# An antibody Fv against a reactive intermediate/imine deaminase

A phenylalanine on a surface loop is the landmark of this site on the reactive intermediate/imine deaminase from the Terrabacteria group. An antibody Fv was modelled against it, and each variant was compared with its parent, the best design up to that point. The structures and binding effects, however plausible, were computed and not measured.

Target sequence: MSAKKTYDGPIAAAGAPYSPVVEANGLVFISGQIPLDPKSRTVVMGDIHEQTKQTLDNLLGALKAAGCGPEDVLKTTIFLTDIGHYGIVNTIYGEVFHTNPPARSAVQVAALPFNVLIEIEAVAVKPD

Starting Fv: VH: QVQLQESGPGLVKPSQTLSLTCSFSGFSLTTSGVALGWIRQPSGKGLEWLAHIFADDVLIYNPSLKSRLTISKDTSKNQVSLKITSVTAADTAVYFCARVDEKYMTFDSWGQGTLVTVSS VL: DIQMTQSTSSLSASVGDRVTITCRASQSILSNVNWYQQKPGKAVKLLIYWASNLQSGVPSRFSGSGSGTDYTLTISSLQQEDFATYFCQQVYTAALTFGQGTKLEIK

Computed backbone of the complex, before any changes:
Amino acid sequence: MSAKKTYDGPIAAAGAPYSPVVEANGLVFISGQIPLDPKSRTVVMGDIHEQTKQTLDNLLGALKAAGCGPEDVLKTTIFLTDIGHYGIVNTIYGEVFHTNPPARSAVQVAALPFNVLIEIEAVAVKPD
Amino acid sequence: QVQLQESGPGLVKPSQTLSLTCSFSGFSLTTSGVALGWIRQPSGKGLEWLAHIFADDVLIYNPSLKSRLTISKDTSKNQVSLKITSVTAADTAVYFCARVDEKYMTFDSWGQGTLVTVSS
Amino acid sequence: DIQMTQSTSSLSASVGDRVTITCRASQSILSNVNWYQQKPGKAVKLLIYWASNLQSGVPSRFSGSGSGTDYTLTISSLQQEDFATYFCQQVYTAALTFGQGTKLEIK
């Protein structure tokens, strides 16, 4: 039986009831990443362009903690407070996931934590 | 009964650091769902939001004040502090603290405010 | 940053009047608007959250409406105690901003 492993990503859970990264049976689950500065734990202020860049950087950092890169990602889910941002998000996202991109959902939600504009979660597979 | 009380120096000289404390009761910043925010109002002017601090130590700062702001909390004392560095006359205002409901980002309970004057 | 504009800085009305205070956002904000009342010597009071929801303990003569960029606060029958300054606030982004305020004066 494969034991469940958990890792910290660039953003610590700070006592909240979740693990930033969870691994079992060669699969890696990345908690939803938001546009926090990992050094200062502050919300990155700015428009959807700046928030998407920070969110993707945090996602890549969480993947790296599990020994994964963007090429190992199987599925992403993008949560937006305004679906009107889809085009801008898609452009920035494509800079990270342009070769054999993962399966994807993008949805509008009523609100996100700390009043951020975007959250992205991912599922990846460990490389051999 | 939610209560908030600001305390500050009253008078601060230009270029010094302004320090404010919010003492509160009737809620705590140890569980998610609420935050503590700071707002100021210069005389005869409108309201300007400054910063929030959340139970899990996430911070939000007004970007127009750049890196002059530092917010922190002491949950054992039910206190939140705000520091503003390098003050000028433009920082003269009434300073409020308020409870933030995270669900709607509302300031749902406010202190009475404390006047801070920046003057030589 | 999203600017919130209250084009009327001061408004005079009589007790019993229906009063409407307007607020315009610099972009669509999907009803992410709160309204506050400020009276001299008293704590600021939340009235309306997310454009149209009445805060607990606020009299039912207060209501909010609007969509897109245009939002209103309405007092259906003005009372003596409603003399105050009213502020809108956007909560569409984490960079919270207030309108300039509308001072309501009773004739």

Antibody residues are labelled heavy or light and numbered sequentially along each chain. At the start, CDR-H2 lay against that phenylalanine, target Phe114, and paired its backbone with the target strand from Arg41 to Val43. CDR-L3 hydrogen-bonded to target Asn115 and Asp82.

## 1. Heavy Tyr61 to Arg, light Thr93 to Ser

With these mutations in CDR-H2 and CDR-L3, predicted binding was looser than the parent's. Heavy Tyr61 had rested against target Thr42, whereas arginine only grazed target Thr42 and Met45. Light Ser93 kept the backbone hydrogen bond to target Asn115. The arginine was therefore the likelier cause, though this variant did not separate the two.

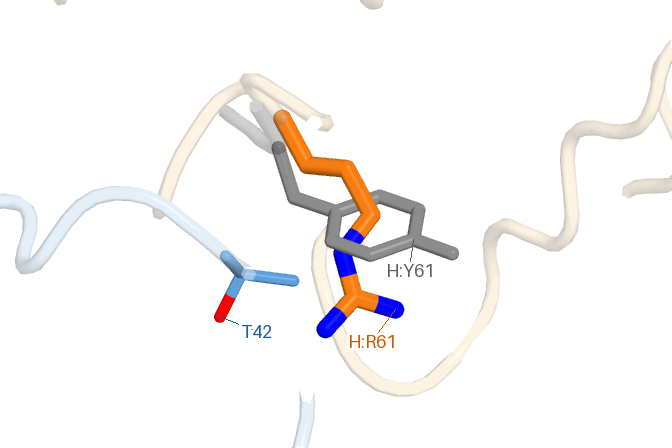
Heavy Tyr61 to Arg beside target Thr42, with the old side chain gray, the new one orange and the target blue. The close-ups each come from a single predicted structure, whose polar contacts are dashed; the text follows the consensus of the predictions, so the two can differ.

## 2. Heavy Tyr61 to Leu, light Leu30 to Asn

Given this pair, the Fv was expected to bind about as strongly, and the parent stayed. Heavy Leu61 left target Thr42 and just brushed Met45. In CDR-L1, light Asn30 gave up leucine's contact with target Asp82 for glancing ones with Thr81 and Gln108. Heavy Asp56 also lost contact with target Phe114. These losses did not explain the tie.

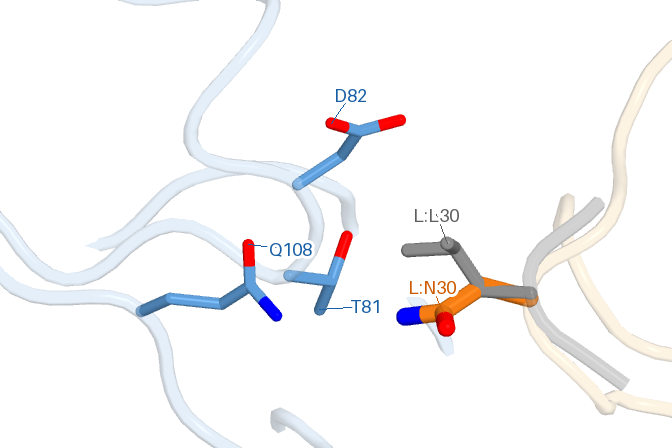
Light Leu30 to Asn with target Thr81, Asp82 and Gln108.

## 3. Light Ala94 to Ile

Modelled binding moved sharply downward after this CDR-L3 mutation. Alanine had nestled against target Met45 and Asn115, with a backbone-to-backbone hydrogen bond to the latter. With isoleucine, the Fv could not be placed reliably. A bulky, branched side chain may not fit where the backbones approach so closely.

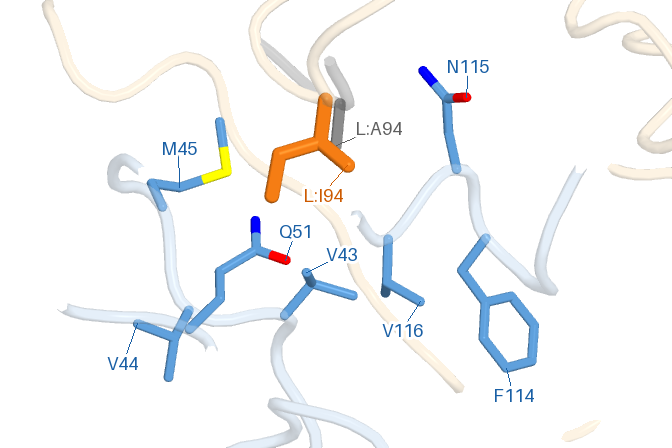
Light Ala94 to Ile amid target residues including Val43, Met45, Phe114 and Asn115.

## 4. Heavy Phe54 to His, heavy Leu59 to Arg

Against this CDR-H2 double mutation, the parent held the predicted advantage. Heavy His54 still met target Phe114. Heavy Arg59 kept the backbone pairing with target Arg41 and Val43 and added a hydrogen bond to the backbone of target Ser40, but lost leucine's contact with Thr42. Heavy Asp56 also slipped off target Phe114. The added bond apparently did not cover the cost, which could have come from either mutation.

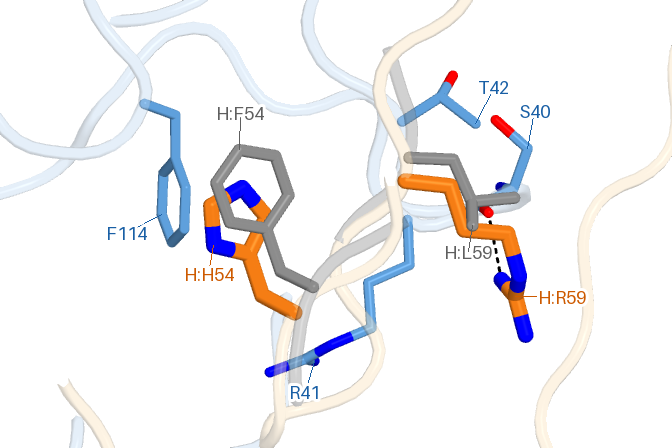
Heavy Leu59 to Arg and Phe54 to His with target Ser40, Arg41, Thr42 and Phe114.

## 5. Heavy Asp56 to Glu

This variant was predicted to bind more tightly and became the parent. Like aspartate, glutamate made a backbone hydrogen bond to target Arg41 and lay against target Phe114. The visible gain was in CDR-H3, where heavy Glu102 now hydrogen-bonded to the backbone of target Phe114. Glutamate carries the same charge with one more methylene, which may have let the loops settle differently around the ring.

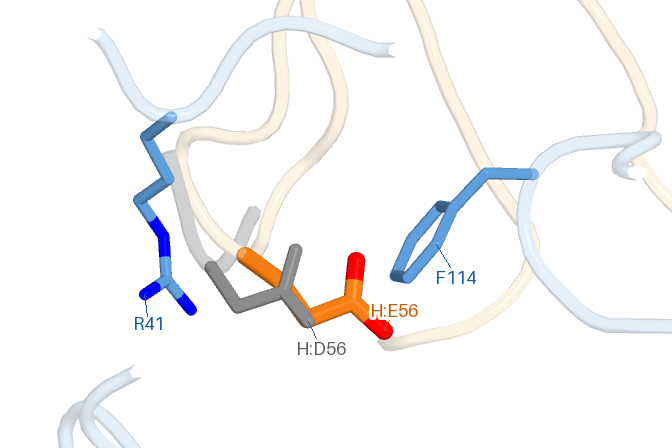
Heavy Asp56 to Glu with target Arg41 and Phe114.

## 6. Light Leu30 to Tyr, light Ala95 to Tyr

With both tyrosines, the Fv was expected to bind less strongly. Light Tyr30 retained leucine's contact with target Asp82, and light Tyr95 in CDR-L3 pressed against target Met45, which alanine had scarcely reached. The contacts did not account for the decline, though either ring might have crowded its loop.

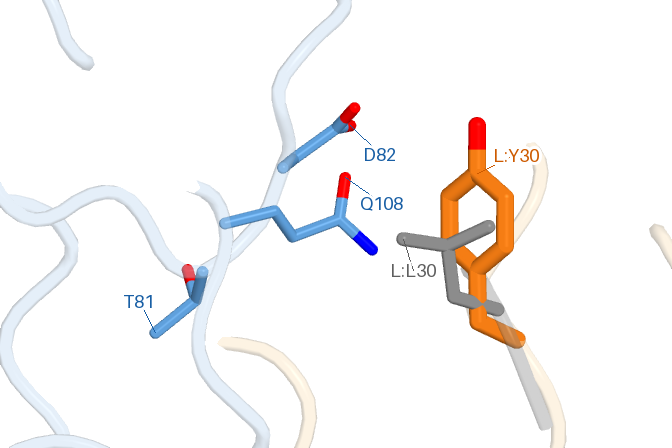
Light Leu30 to Tyr with target Thr81, Asp82 and Gln108.

## 7. Heavy Phe54 to Leu, heavy Glu102 to Arg

Computed binding fell steeply after these mutations. In the parent, both residues had touched target Phe114, and heavy Glu102 had hydrogen-bonded to its backbone. The variant gave no dependable bound structure. Reversing a charge beside this target loop could have been disruptive, but the leucine could not be excluded.

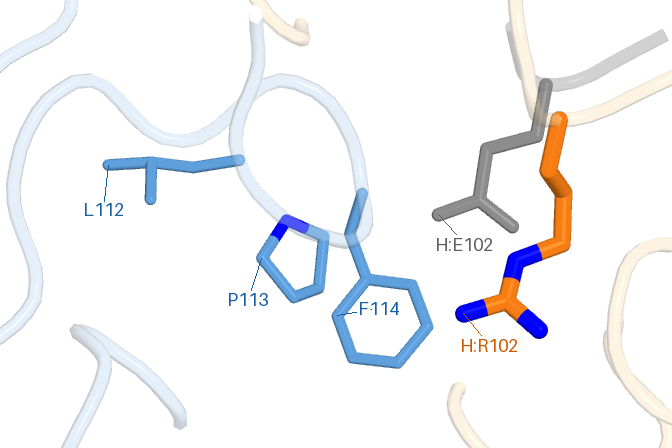
Heavy Glu102 to Arg with target Leu112, Pro113 and Phe114.

## 8. Light Asn32 to Lys

The predicted advantage went to this CDR-L1 variant, which was carried forward. Asparagine had made no lasting target contact, while lysine hydrogen-bonded to the backbone of target Ala110. Light Trp50 in CDR-L2 also came to rest on that alanine. Lysine's length probably let its amino group reach a carbonyl too distant for asparagine.

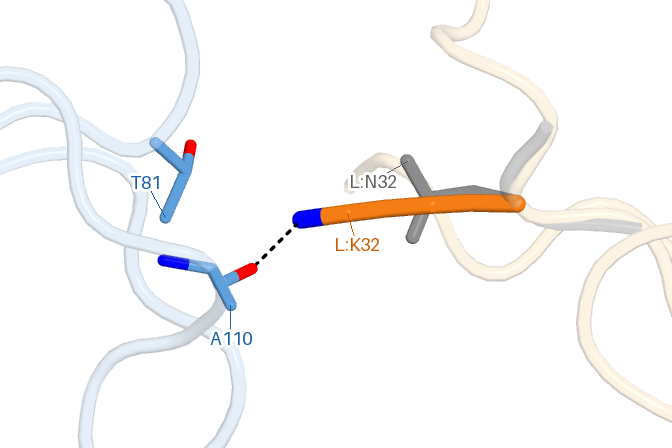
Light Asn32 to Lys with target Thr81 and Ala110.

## 9. Light Lys32 to Gln

Glutamine gave looser predicted binding, so lysine stayed. The bond to target Ala110 disappeared, along with the contact between that residue and light Trp50. Both amides tried here could donate hydrogen bonds, yet neither engaged the target, suggesting that lysine's reach, charge or both mattered.

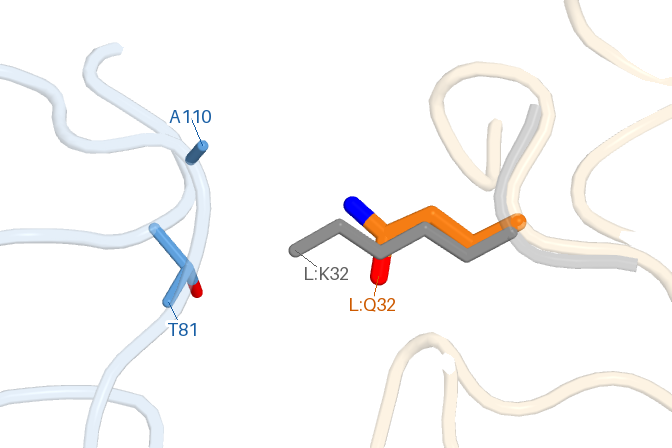
Light Lys32 to Gln with target Thr81 and Ala110.

## 10. Heavy Asp101 to Asn

With this CDR-H3 charge removed, the Fv was expected to bind about as strongly, and the parent was retained. Neither side chain held a steady contact with the target, which probably explained the indifference.

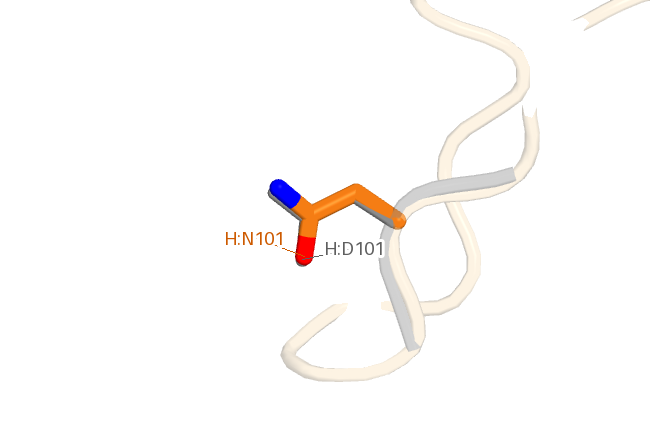
Heavy Asp101 to Asn, with no target residue near enough to be drawn.

## 11. Heavy Phe54 to Ser, heavy Ile60 to Ala

Modelled binding moved upward when both CDR-H2 side chains shrank, and this variant became the parent. Heavy Ser54 still touched target Phe114. Heavy Ile60 had lain against target Val43 and Met45, whereas alanine only skimmed Met45, and heavy Glu102 lost its bond to the backbone of target Phe114.

The contacts alone did not explain the gain. Smaller side chains may have eased crowding, but neither mutation was tested alone.

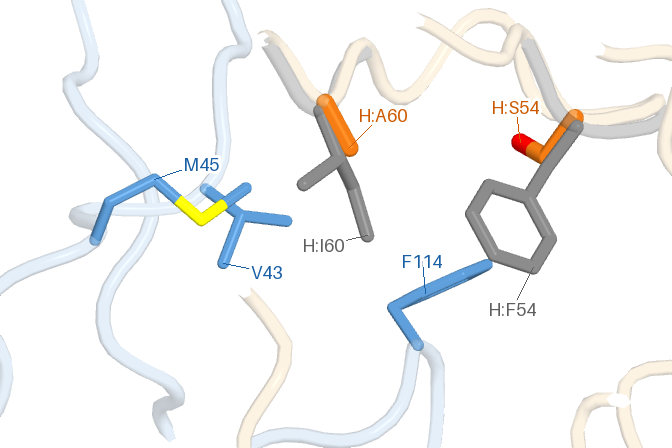
Heavy Ile60 to Ala and Phe54 to Ser with target Val43, Met45 and Phe114.

## 12. Heavy Tyr61 to Phe

This variant tied with the parent in predicted binding, and tyrosine stayed. Phenylalanine rested against target Thr42 as tyrosine had, suggesting that the hydroxyl contributed little.

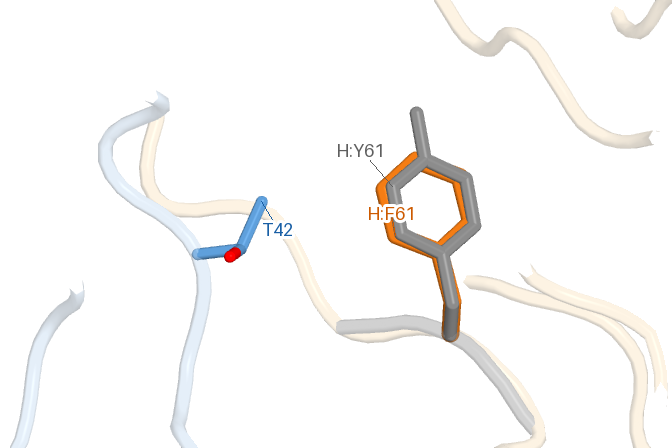
Heavy Tyr61 to Phe with target Thr42.

## 13. Heavy Ser54 to Asp, light Ala94 to Tyr

This pair made predicted binding far looser. Heavy Asp54 remained against target Phe114. Light Tyr94 kept alanine's contacts with target Met45 and Asn115, reached Val43 and hydrogen-bonded to the backbone of Phe114, but light Thr93 lost its backbone bond to target Asn115. The large ring may have displaced CDR-L3, and a carboxylate against a nonpolar ring may have been costly too.

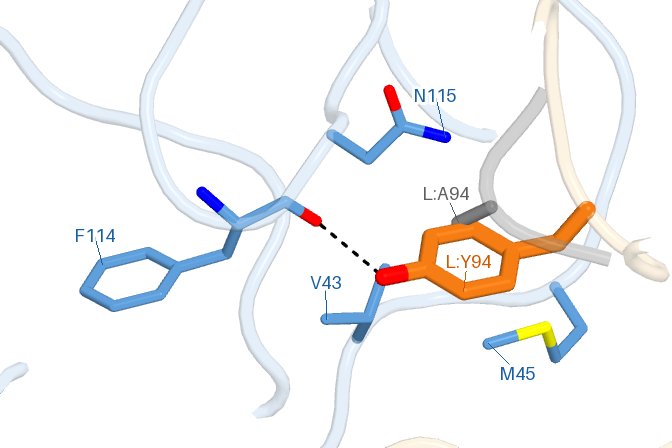
Light Ala94 to Tyr with target Val43, Met45, Phe114 and Asn115.

## 14. Light Ala94 to His

With histidine here, the Fv was expected to bind less strongly. The ring touched target Val43, Met45 and Gln51 and hydrogen-bonded to Gln51 and the backbone of Val44, but alanine's contact with target Asn115 was gone. Together with the isoleucine and tyrosine variants, this suggested that a close fit at target Asn115 mattered more than extra contacts nearby.

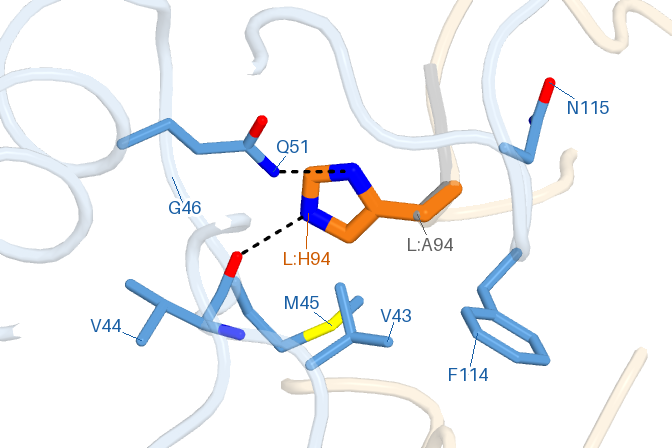
Light Ala94 to His amid target residues including Val44, Met45, Gln51 and Asn115.

## 15. Light Thr93 to Ser

Computed binding moved neither clearly up nor down, and threonine stayed. The hydrogen bond to target Asn115 survived, as suits a bond made by the backbone, although light Ala94 no longer lay against that residue. This also pointed toward heavy Arg61 as the liability in the first variant, with the caution that the parent had since changed.

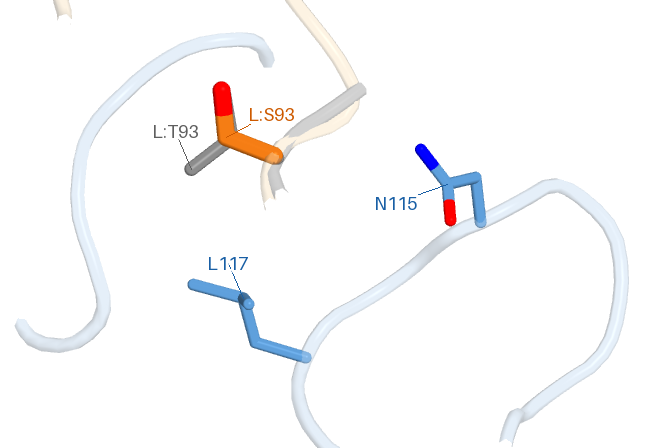
Light Thr93 to Ser with target Asn115 and Leu117.

## 16. Heavy Met105 to Ile

The predicted result for this CDR-H3 mutation was a tie, so methionine stayed. Both side chains lay against target Asn115, suggesting that either hydrophobic shape could fill the space.

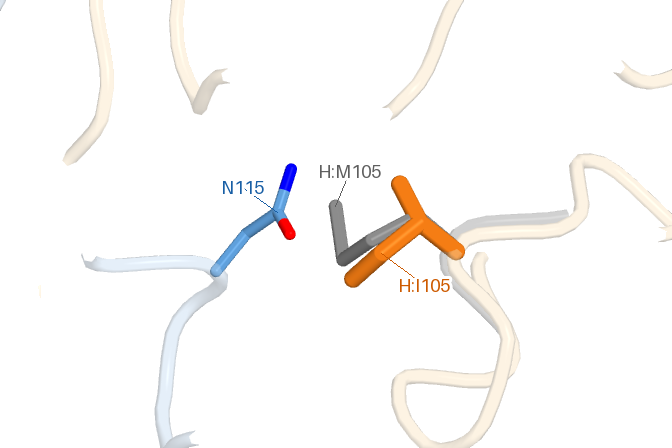
Heavy Met105 to Ile with target Asn115.

## The final design

The best design was variant 11, carrying heavy Phe54 to Ser, Asp56 to Glu and Ile60 to Ala, plus light Asn32 to Lys. It was predicted to bind far better than the start, and its interface was modelled with confidence.

Final Fv: VH: QVQLQESGPGLVKPSQTLSLTCSFSGFSLTTSGVALGWIRQPSGKGLEWLAHISAEDVLAYNPSLKSRLTISKDTSKNQVSLKITSVTAADTAVYFCARVDEKYMTFDSWGQGTLVTVSS VL: DIQMTQSTSSLSASVGDRVTITCRASQSILSKVNWYQQKPGKAVKLLIYWASNLQSGVPSRFSGSGSGTDYTLTISSLQQEDFATYFCQQVYTAALTFGQGTKLEIK

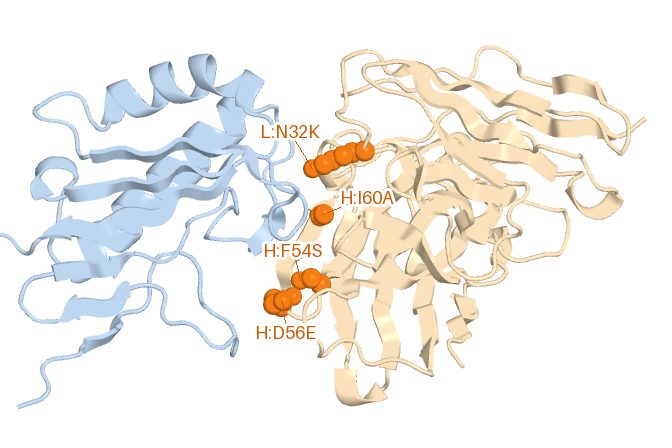
The final complex, with the target pale blue, the binder pale orange and side chains that differ from the start as orange spheres.

## What this target wants from a binder

On the heavy chain, the predictions favored Leu59 pairing its backbone with target Arg41 and Val43, while Ser54, Glu56 and Val58 gathered around target Phe114. Glutamate was preferred to aspartate at heavy 56, and small residues at heavy 54 and 60 were favored as a pair. Heavy 61 accepted tyrosine or phenylalanine, and heavy 105 methionine or isoleucine.

On the light chain, they favored a long, positive donor at position 32 to reach the backbone of target Ala110, with light Trp50 alongside. Light Tyr92 hydrogen-bonded to target Asp82 and His85. The backbones of light Val91 and Thr93 held target Asn115, beside a small alanine at light 94.

The clearest thing to avoid was bulk at light 94. Arginine at heavy 59, 61 or 102, aspartate at heavy 54, and tyrosine at light 30 or 95 also appeared in variants with weaker predicted binding, though always with a second mutation.